# Designing a minibinder against a chagasin domain protein

The target is the proteinase inhibitor I42 chagasin domain-containing protein from Mycobacteriaceae.

Target sequence: MNRRMLIAVIATALVLPGCSHTGPPPRQTVTVAVSYDDLLTHKTVTRQASLRVGDALTVSLGANPSTGYQWDSQAQISNGAVLTQTGHRTVAPDDGRPGASGSQEWTFEAMAPGTAAITTSYGQPWPGGQKQAWTFTAQVTVG

Starting binder: IEFLHITEEDGTYYVIFELDDGKTYSAVLNEEGIYLFKLEEPGSFVEVDLPEEIAEKVREKLQ

Structure prediction before any mutation:
Amino acid sequence: MNRRMLIAVIATALVLPGCSHTGPPPRQTVTVAVSYDDLLTHKTVTRQASLRVGDALTVSLGANPSTGYQWDSQAQISNGAVLTQTGHRTVAPDDGRPGASGSQEWTFEAMAPGTAAITTSYGQPWPGGQKQAWTFTAQVTVG
Amino acid sequence: IEFLHITEEDGTYYVIFELDDGKTYSAVLNEEGIYLFKLEEPGSFVEVDLPEEIAEKVREKLQ
């Protein structure tokens, strides 16, 4: 009973109705999200995602800006030829309440077939702050 | 008081600072006012009341 993390989440790209039958499908955005409450419980989280070349990936991780901790905004990518980060932003708490959690979002583009790992860590960003309190990894396959 | 980190998001400021007690605190400033927290662990904190001069120093820092 000690299976800690057998999370094989394959994010399914939604192909919207009305896609053309005579051309390639439109670029899709795959989303991988981990809530703040899940991260409080599971401090090390691994997810998996499958993309096609040209697809975008959004990673959304819960974060609480009132705590002084944040995820590294520049993710580490094991193979930059396969996958590249295109952006990052902080999303304010929905209810706006001081002390409430929000999230951070990273965006990526699939550049070539292959595999790549995305890694980021949750810590205090100033010199001497605690580093790598929580970790997140996405294992990405681009086909 | 030693200021460690300042961020801003949608008009809300998050100010991390250390006091002479060696503890780390945060201030959240929005249009409603200032809220002060004592930080403990990555997911753990408690709202606290601190002397008003602390709040004033935080406001001054943000100018």

Every structure and binding outcome here comes from computation, not from experimental measurement.

## The first strand and the loop

Introducing Leu4Gln and Pro42Ser into the binder sharply decreases its predicted affinity. Leu4, on the first strand, rests against the target's Trp126, while Pro42, in a loop, sits against the target's Tyr69, Ala133 and Trp134. Both replacements only graze the target. Polar groups probably make poor partners for these aromatic surfaces, though either change could be responsible.

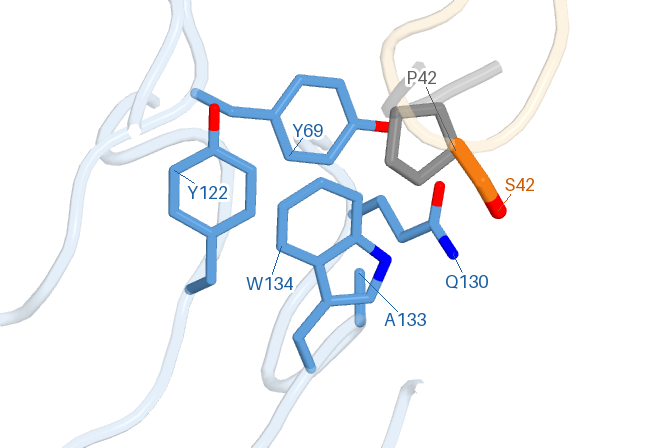
Pro42Ser near the target's Tyr69, Ala133 and Trp134, with the old side chain gray, the new one orange and target residues blue. In every panel, a dashed line is a polar contact in that particular model; the text counts only contacts that most of the models share.

If I had to sum up the prediction for His5Val and Ile16Thr in a word, it'd be worse. Val5 keeps the histidine's contacts with the target's Pro125 and Trp126. On the second strand, Thr16 still reaches Trp126 but loses the target's Gly68. The smaller side chains may cover this patch less fully.

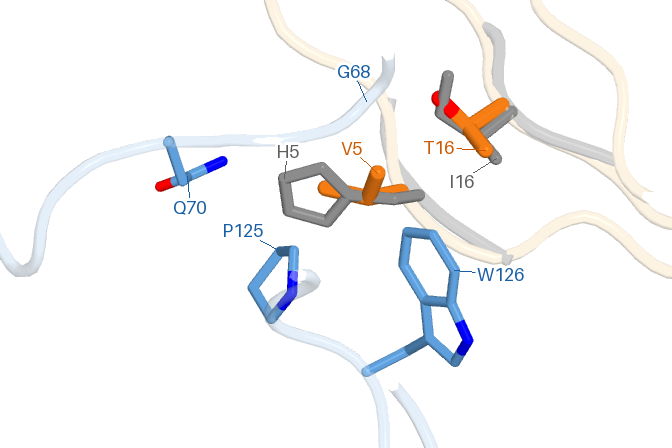
His5Val and Ile16Thr with the target's Gly68, Gln70, Pro125 and Trp126.

With Gly43Pro and Val46Gly, the binder is expected to bind about as tightly as the current lead, still the starting design. Pro43 settles against the target's Leu40, Tyr69 and Trp134, where glycine made little contact, but the binder's Pro42 loses the target's Ala133 and Trp134. Gain and loss may cancel. Position 46 has no lasting contact either way, and neither replacement is kept.

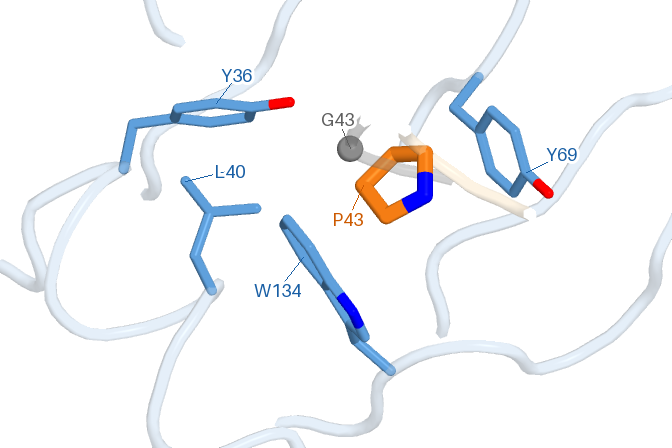
Gly43Pro with the target's Tyr36, Leu40, Tyr69 and Trp134.

The predicted affinity conferred by Thr7Ser and Val28Ile trails that of the current lead. Ser7 loses the threonine's faint touch on the target's Gln70, and Ile28, on the third strand, meets the target's Ser66 and Pro98 just as valine did. These small differences don't explain the drop.

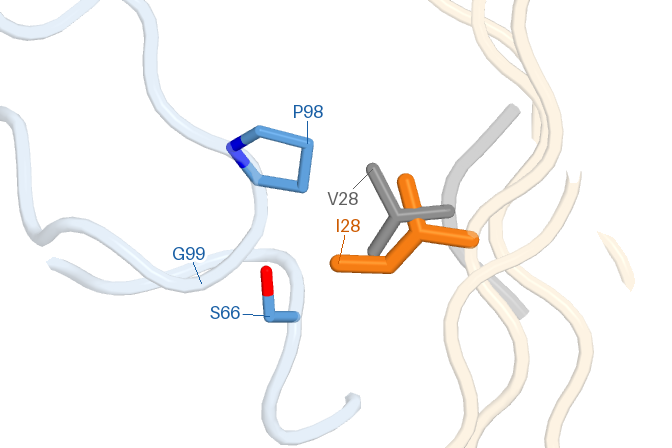
Val28Ile with the target's Ser66, Pro98 and Gly99.

Under Glu9Gln and Gly43Tyr, the interface is predicted to become stronger. Gln9 stays against the target's Thr90 while shedding a negative charge. Tyr43 spreads across the target's Leu40, Lys43, Tyr69 and Trp134, although the binder's Pro42 again loses Ala133 and Trp134. Either the broad ring or the neutral amide could help, and both carry forward in the new lead.

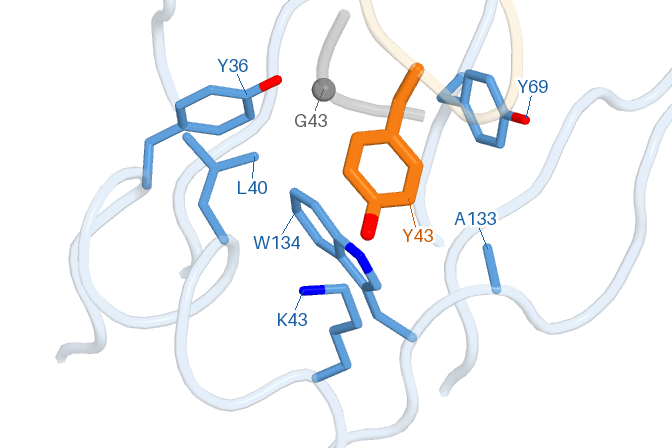
Gly43Tyr with the target's Leu40, Lys43, Tyr69 and Trp134.

## Across the face of the sheet

Per the model, binding after Leu4Phe and Leu39Ile moves downward relative to the current lead. Phe4 still meets the target's Trp126, and Ile39, on the fourth strand, still meets its Thr67, while the binder's Tyr43 slips off the target's Leu40. Both replacements remain hydrophobic, so shape may matter here, but the contacts offer little explanation.

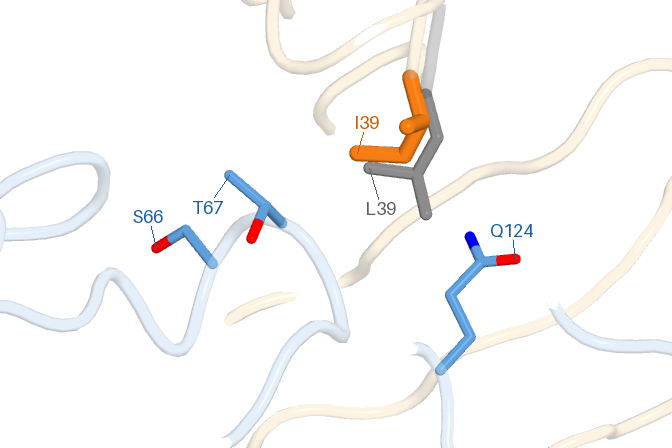
Leu39Ile with the target's Ser66, Thr67 and Gln124.

Introducing Tyr14Phe, Asn30Leu and Tyr35Pro lowers the predicted affinity. Phe14 preserves the contacts with the target's Pro65 and Ser66. Leu30 gains a firmer touch on the target's Pro98, which Pro35 also meets, as tyrosine did. However, the binder's Val28 loses Ser66. Proline lacks the backbone NH used in strand pairing, so it may disturb the fourth strand.

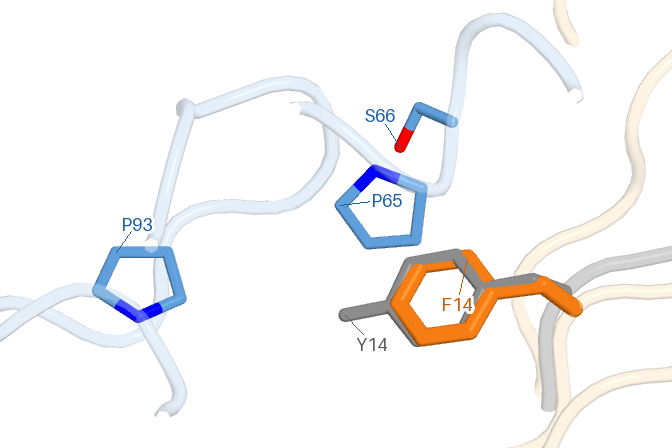
Tyr14Phe with the target's Pro65, Ser66 and Pro93.

In a phrase, the forecast for Ile16Thr, Phe37Leu and Tyr43Arg is much worse. Thr16 again loses the target's Gly68. Leu37 gives up the phenylalanine's hold on the target's Pro98 and Gly99, merely brushing Ser66. Arg43 keeps the target's Leu40 but leaves its aromatic residues and brings a positive charge near its Lys43. Lost packing and repulsion could both contribute.

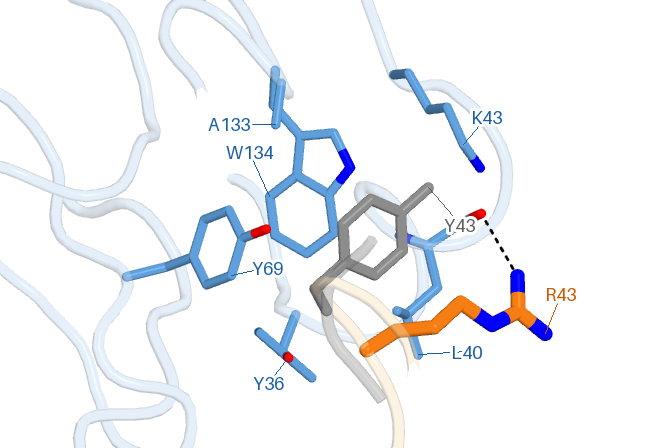
Tyr43Arg with the target's Leu40, Lys43, Tyr69 and Trp134.

With His5Tyr, Thr7Asn and Glu56Arg, the binder should bind about as tightly as before, according to the model. Tyr5 matches the histidine in this lead, hydrogen bonding to the target's Gln70 and lying against Pro125 and Trp126. Asn7 only skims Gln70, as threonine did, and position 56, on the binder's helix, makes no stable contact. The interface hardly changes, and the lead stays.

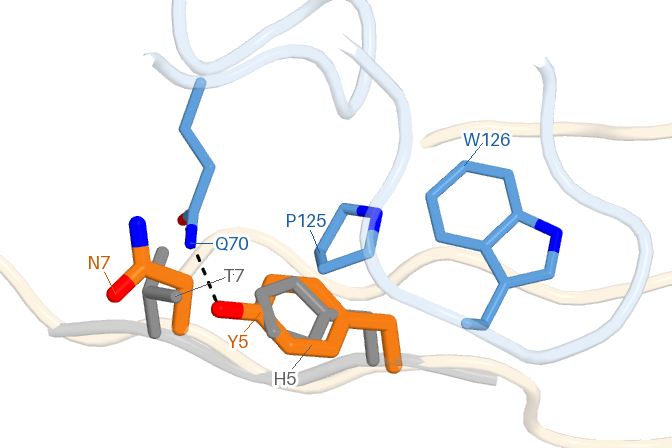
His5Tyr and Thr7Asn with the target's Gln70, Pro125 and Trp126.

## Around the target's Pro65 to Tyr69

The modelled affinity with Ile16Pro, Tyr35Trp and Phe45Met falls far short of the current lead's. Pro16 retains the target's Gly68 and Trp126, Trp35 retains its Pro98, and Met45, on the fifth strand, adds its Ser66 to Thr67 and Gly99. These contacts don't account for the fall. Proline within the second strand may strain the sheet, but it isn't tested alone.

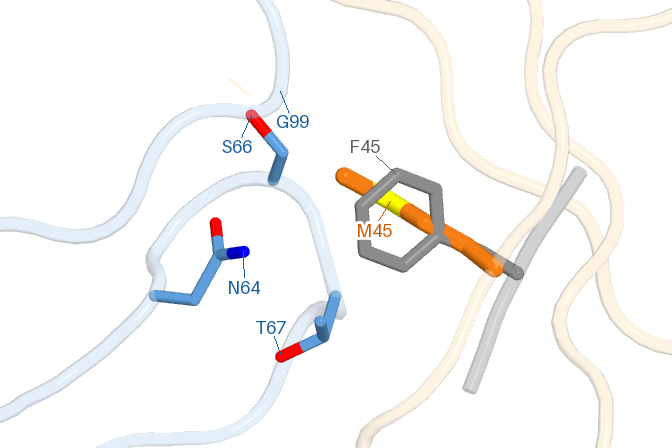
Phe45Met with the target's Asn64, Ser66, Thr67 and Gly99.

Under Ile16Tyr, Tyr43Gly and Phe45Leu, the computed interface grows stronger. Tyr16 keeps the target's Gly68 and Trp126 and adds a hydrogen bond to the backbone of its Pro65. Gly43 exchanges the ring's packing for a backbone hydrogen bond to the target's Tyr36, and the binder's Pro42 regains Ala133. Leu45 keeps the target's Thr67 and trades Gly99 for Ser66.

The credit can't be divided, but the loop apparently doesn't need a large side chain at 43. This candidate becomes the lead, with Gln9 retained.

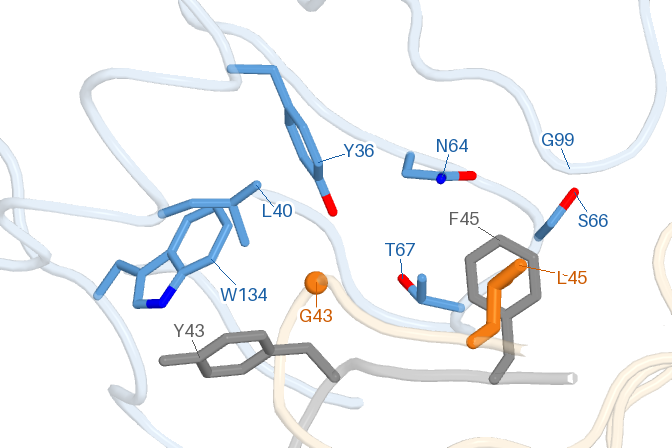
Tyr43Gly and Phe45Leu with target residues including Tyr36, Leu40, Ser66 and Thr67.

Per the model, Leu4Gly, His5Lys and Leu39Lys send binding steeply downward. No reliable bound arrangement emerges, so the new contacts are unknown. In the lead, Leu4 and His5 cover the target's Trp126 and Leu39 meets its Thr67. Removing one side chain and placing charges at the other positions plausibly undermines both patches.

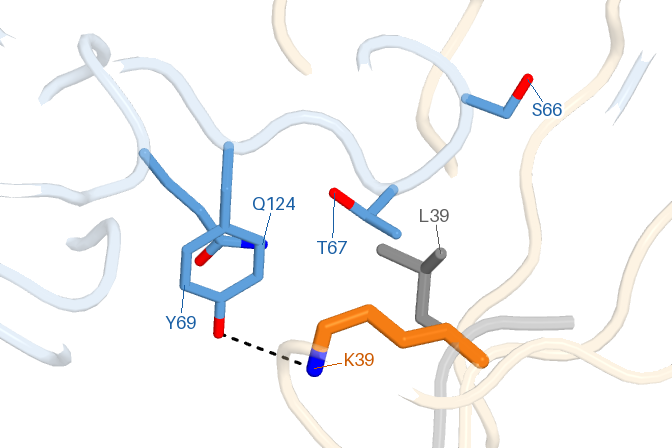
Leu39Lys with the target's Ser66, Thr67, Tyr69 and Gln124.

Introducing Phe37Met and Leu39Lys greatly reduces the predicted affinity. Met37 holds the target's Pro98 but loses Gly99. Lys39 moves from the target's Thr67 to Tyr69, packing against it and forming a hydrogen bond, while the binder's Gln9 loses a hydrogen bond to the target's Thr90 backbone. The new bond may not repay the loss of a flat ring and the cost of partly burying a charge.

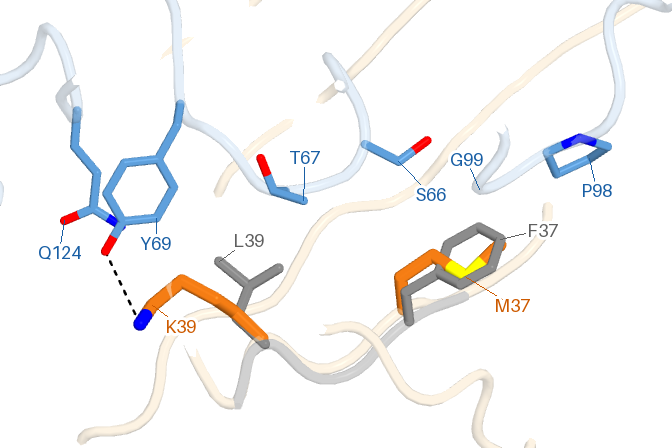
Leu39Lys and Phe37Met with the target's Thr67, Tyr69, Pro98 and Gly99.

My one-word summary of the prediction for His5Tyr and Leu45Ile is better. Tyr5 keeps the target's Pro125 and Trp126, and Ile45 adds its Gly99 to Ser66 and Thr67. The binder's Thr24 also reaches Trp126, although Gln9 loses its hydrogen bond to the Thr90 backbone.

Isoleucine's branched side chain suits strands and may fit this spot well. His5Tyr appeared earlier in a neutral candidate, which points toward Ile45 without isolating it. Both enter the new lead.

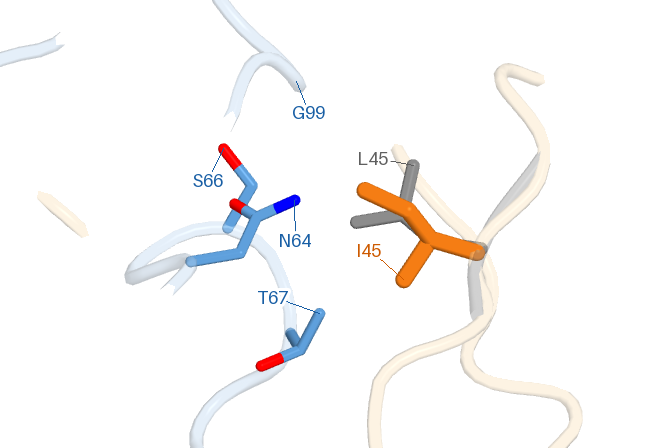
Leu45Ile with the target's Asn64, Ser66, Thr67 and Gly99.

## The target's Pro98, Thr90 and Ser66

With Leu4His and Phe37Glu, the binder is expected to bind far less tightly. His4 still touches the target's Trp126, but the binder's Thr24 no longer does. Glu37 swaps packing on the target's Pro98 and Gly99 for hydrogen bonds to Ser66 and the Gly99 backbone. A carboxylate is costly to strip of water, and like leucine and methionine, it offers no ring to lay against the proline.

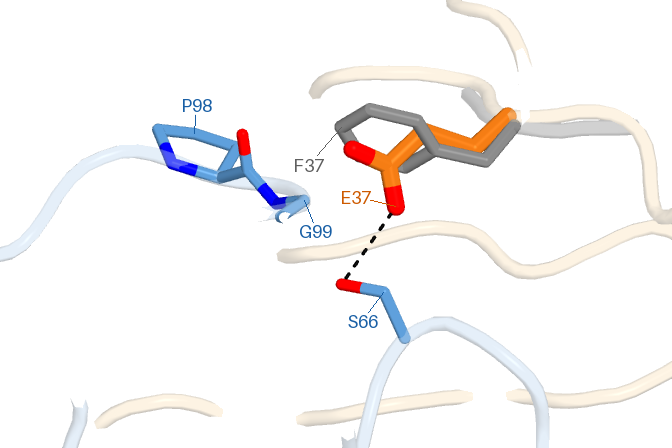
Phe37Glu with the target's Ser66, Pro98 and Gly99.

The computed affinity conferred by Gln9Ile and Ser26Asn lies far below the current lead's. Ile9 extends from the target's Thr90 to Pro65 and Ala92. Asn26, on the third strand, keeps the serine's hydrogen bond to the target's Ser66 backbone and also presses against that residue. The added contacts don't explain the loss, though asparagine may crowd a site sized for serine.

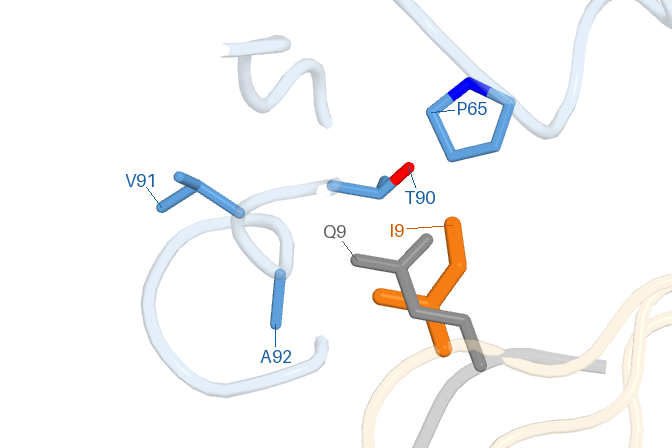
Gln9Ile with the target's Pro65, Thr90, Val91 and Ala92.

Under Gln9Ile and Tyr16Phe, the modelled interface becomes neither clearly stronger nor weaker. Ile9 again reaches the target's Pro65, Thr90 and Ala92. Phe16 loses the hydrogen bond to Pro65 but adds the target's Ser66 and Thr67 to Gly68 and Trp126, so extra packing may compensate. The lead stays. Since Ile9 is tolerated here, Ser26Asn is the likelier cause of the previous drop.

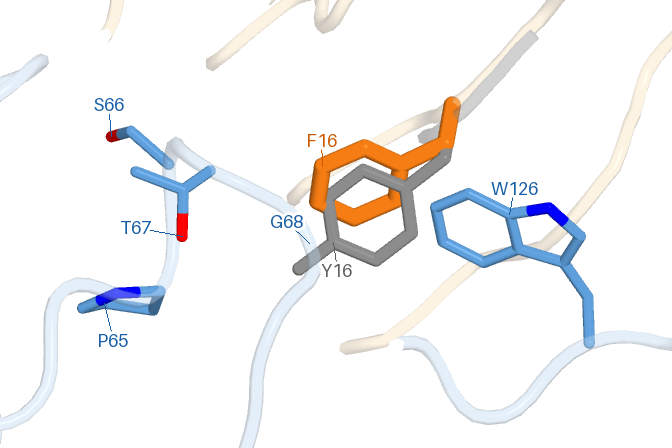
Tyr16Phe with the target's Pro65, Ser66, Thr67, Gly68 and Trp126.

## What the target asks of a binder

The best design overall carries His5Tyr, Glu9Gln, Ile16Tyr and Phe45Ile, with position 43 back at glycine. It is predicted to bind far better than the start, and its interface is modelled with confidence.

Final binder: IEFLYITEQDGTYYVYFELDDGKTYSAVLNEEGIYLFKLEEPGSIVEVDLPEEIAEKVREKLQ

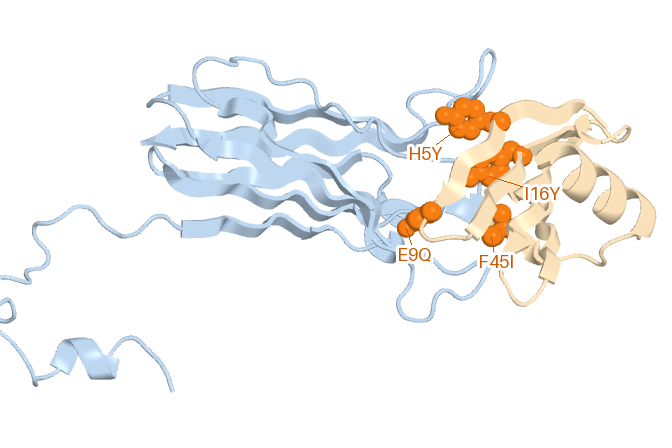
The final complex, with the target pale blue, the binder pale orange and side chains that differ from the start as orange spheres.

Because replacements came in groups, these preferences are inferences. Around the target's Trp126, the predictions favor leucine at binder position 4, a ring at 5 and an aromatic residue at 16, where tyrosine also bonds to the target's Pro65 backbone. Along the target's Pro65 to Tyr69, they favor keeping the binder's Tyr14, small hydrogen-bonding Ser26, and hydrophobic Val28, Leu39 and Ile45.

Against the target's Pro98, they favor the rings of the binder's Tyr35 and especially Phe37. In the binder's loop, Pro42 supplies packing on the target's Tyr69 and Ala133, while position 43 can contribute through a tyrosine ring or a glycine backbone. An uncharged residue at binder position 9 suits the target's Thr90.

The predictions disfavor proline at strand positions 16 and 35, threonine at 16, asparagine at 26, charges at 37 and 39, and arginine at 43 beside the target's Lys43. Every candidate that replaces the binder's Leu4 or Phe37 is predicted to bind less well, even when it gains hydrogen bonds.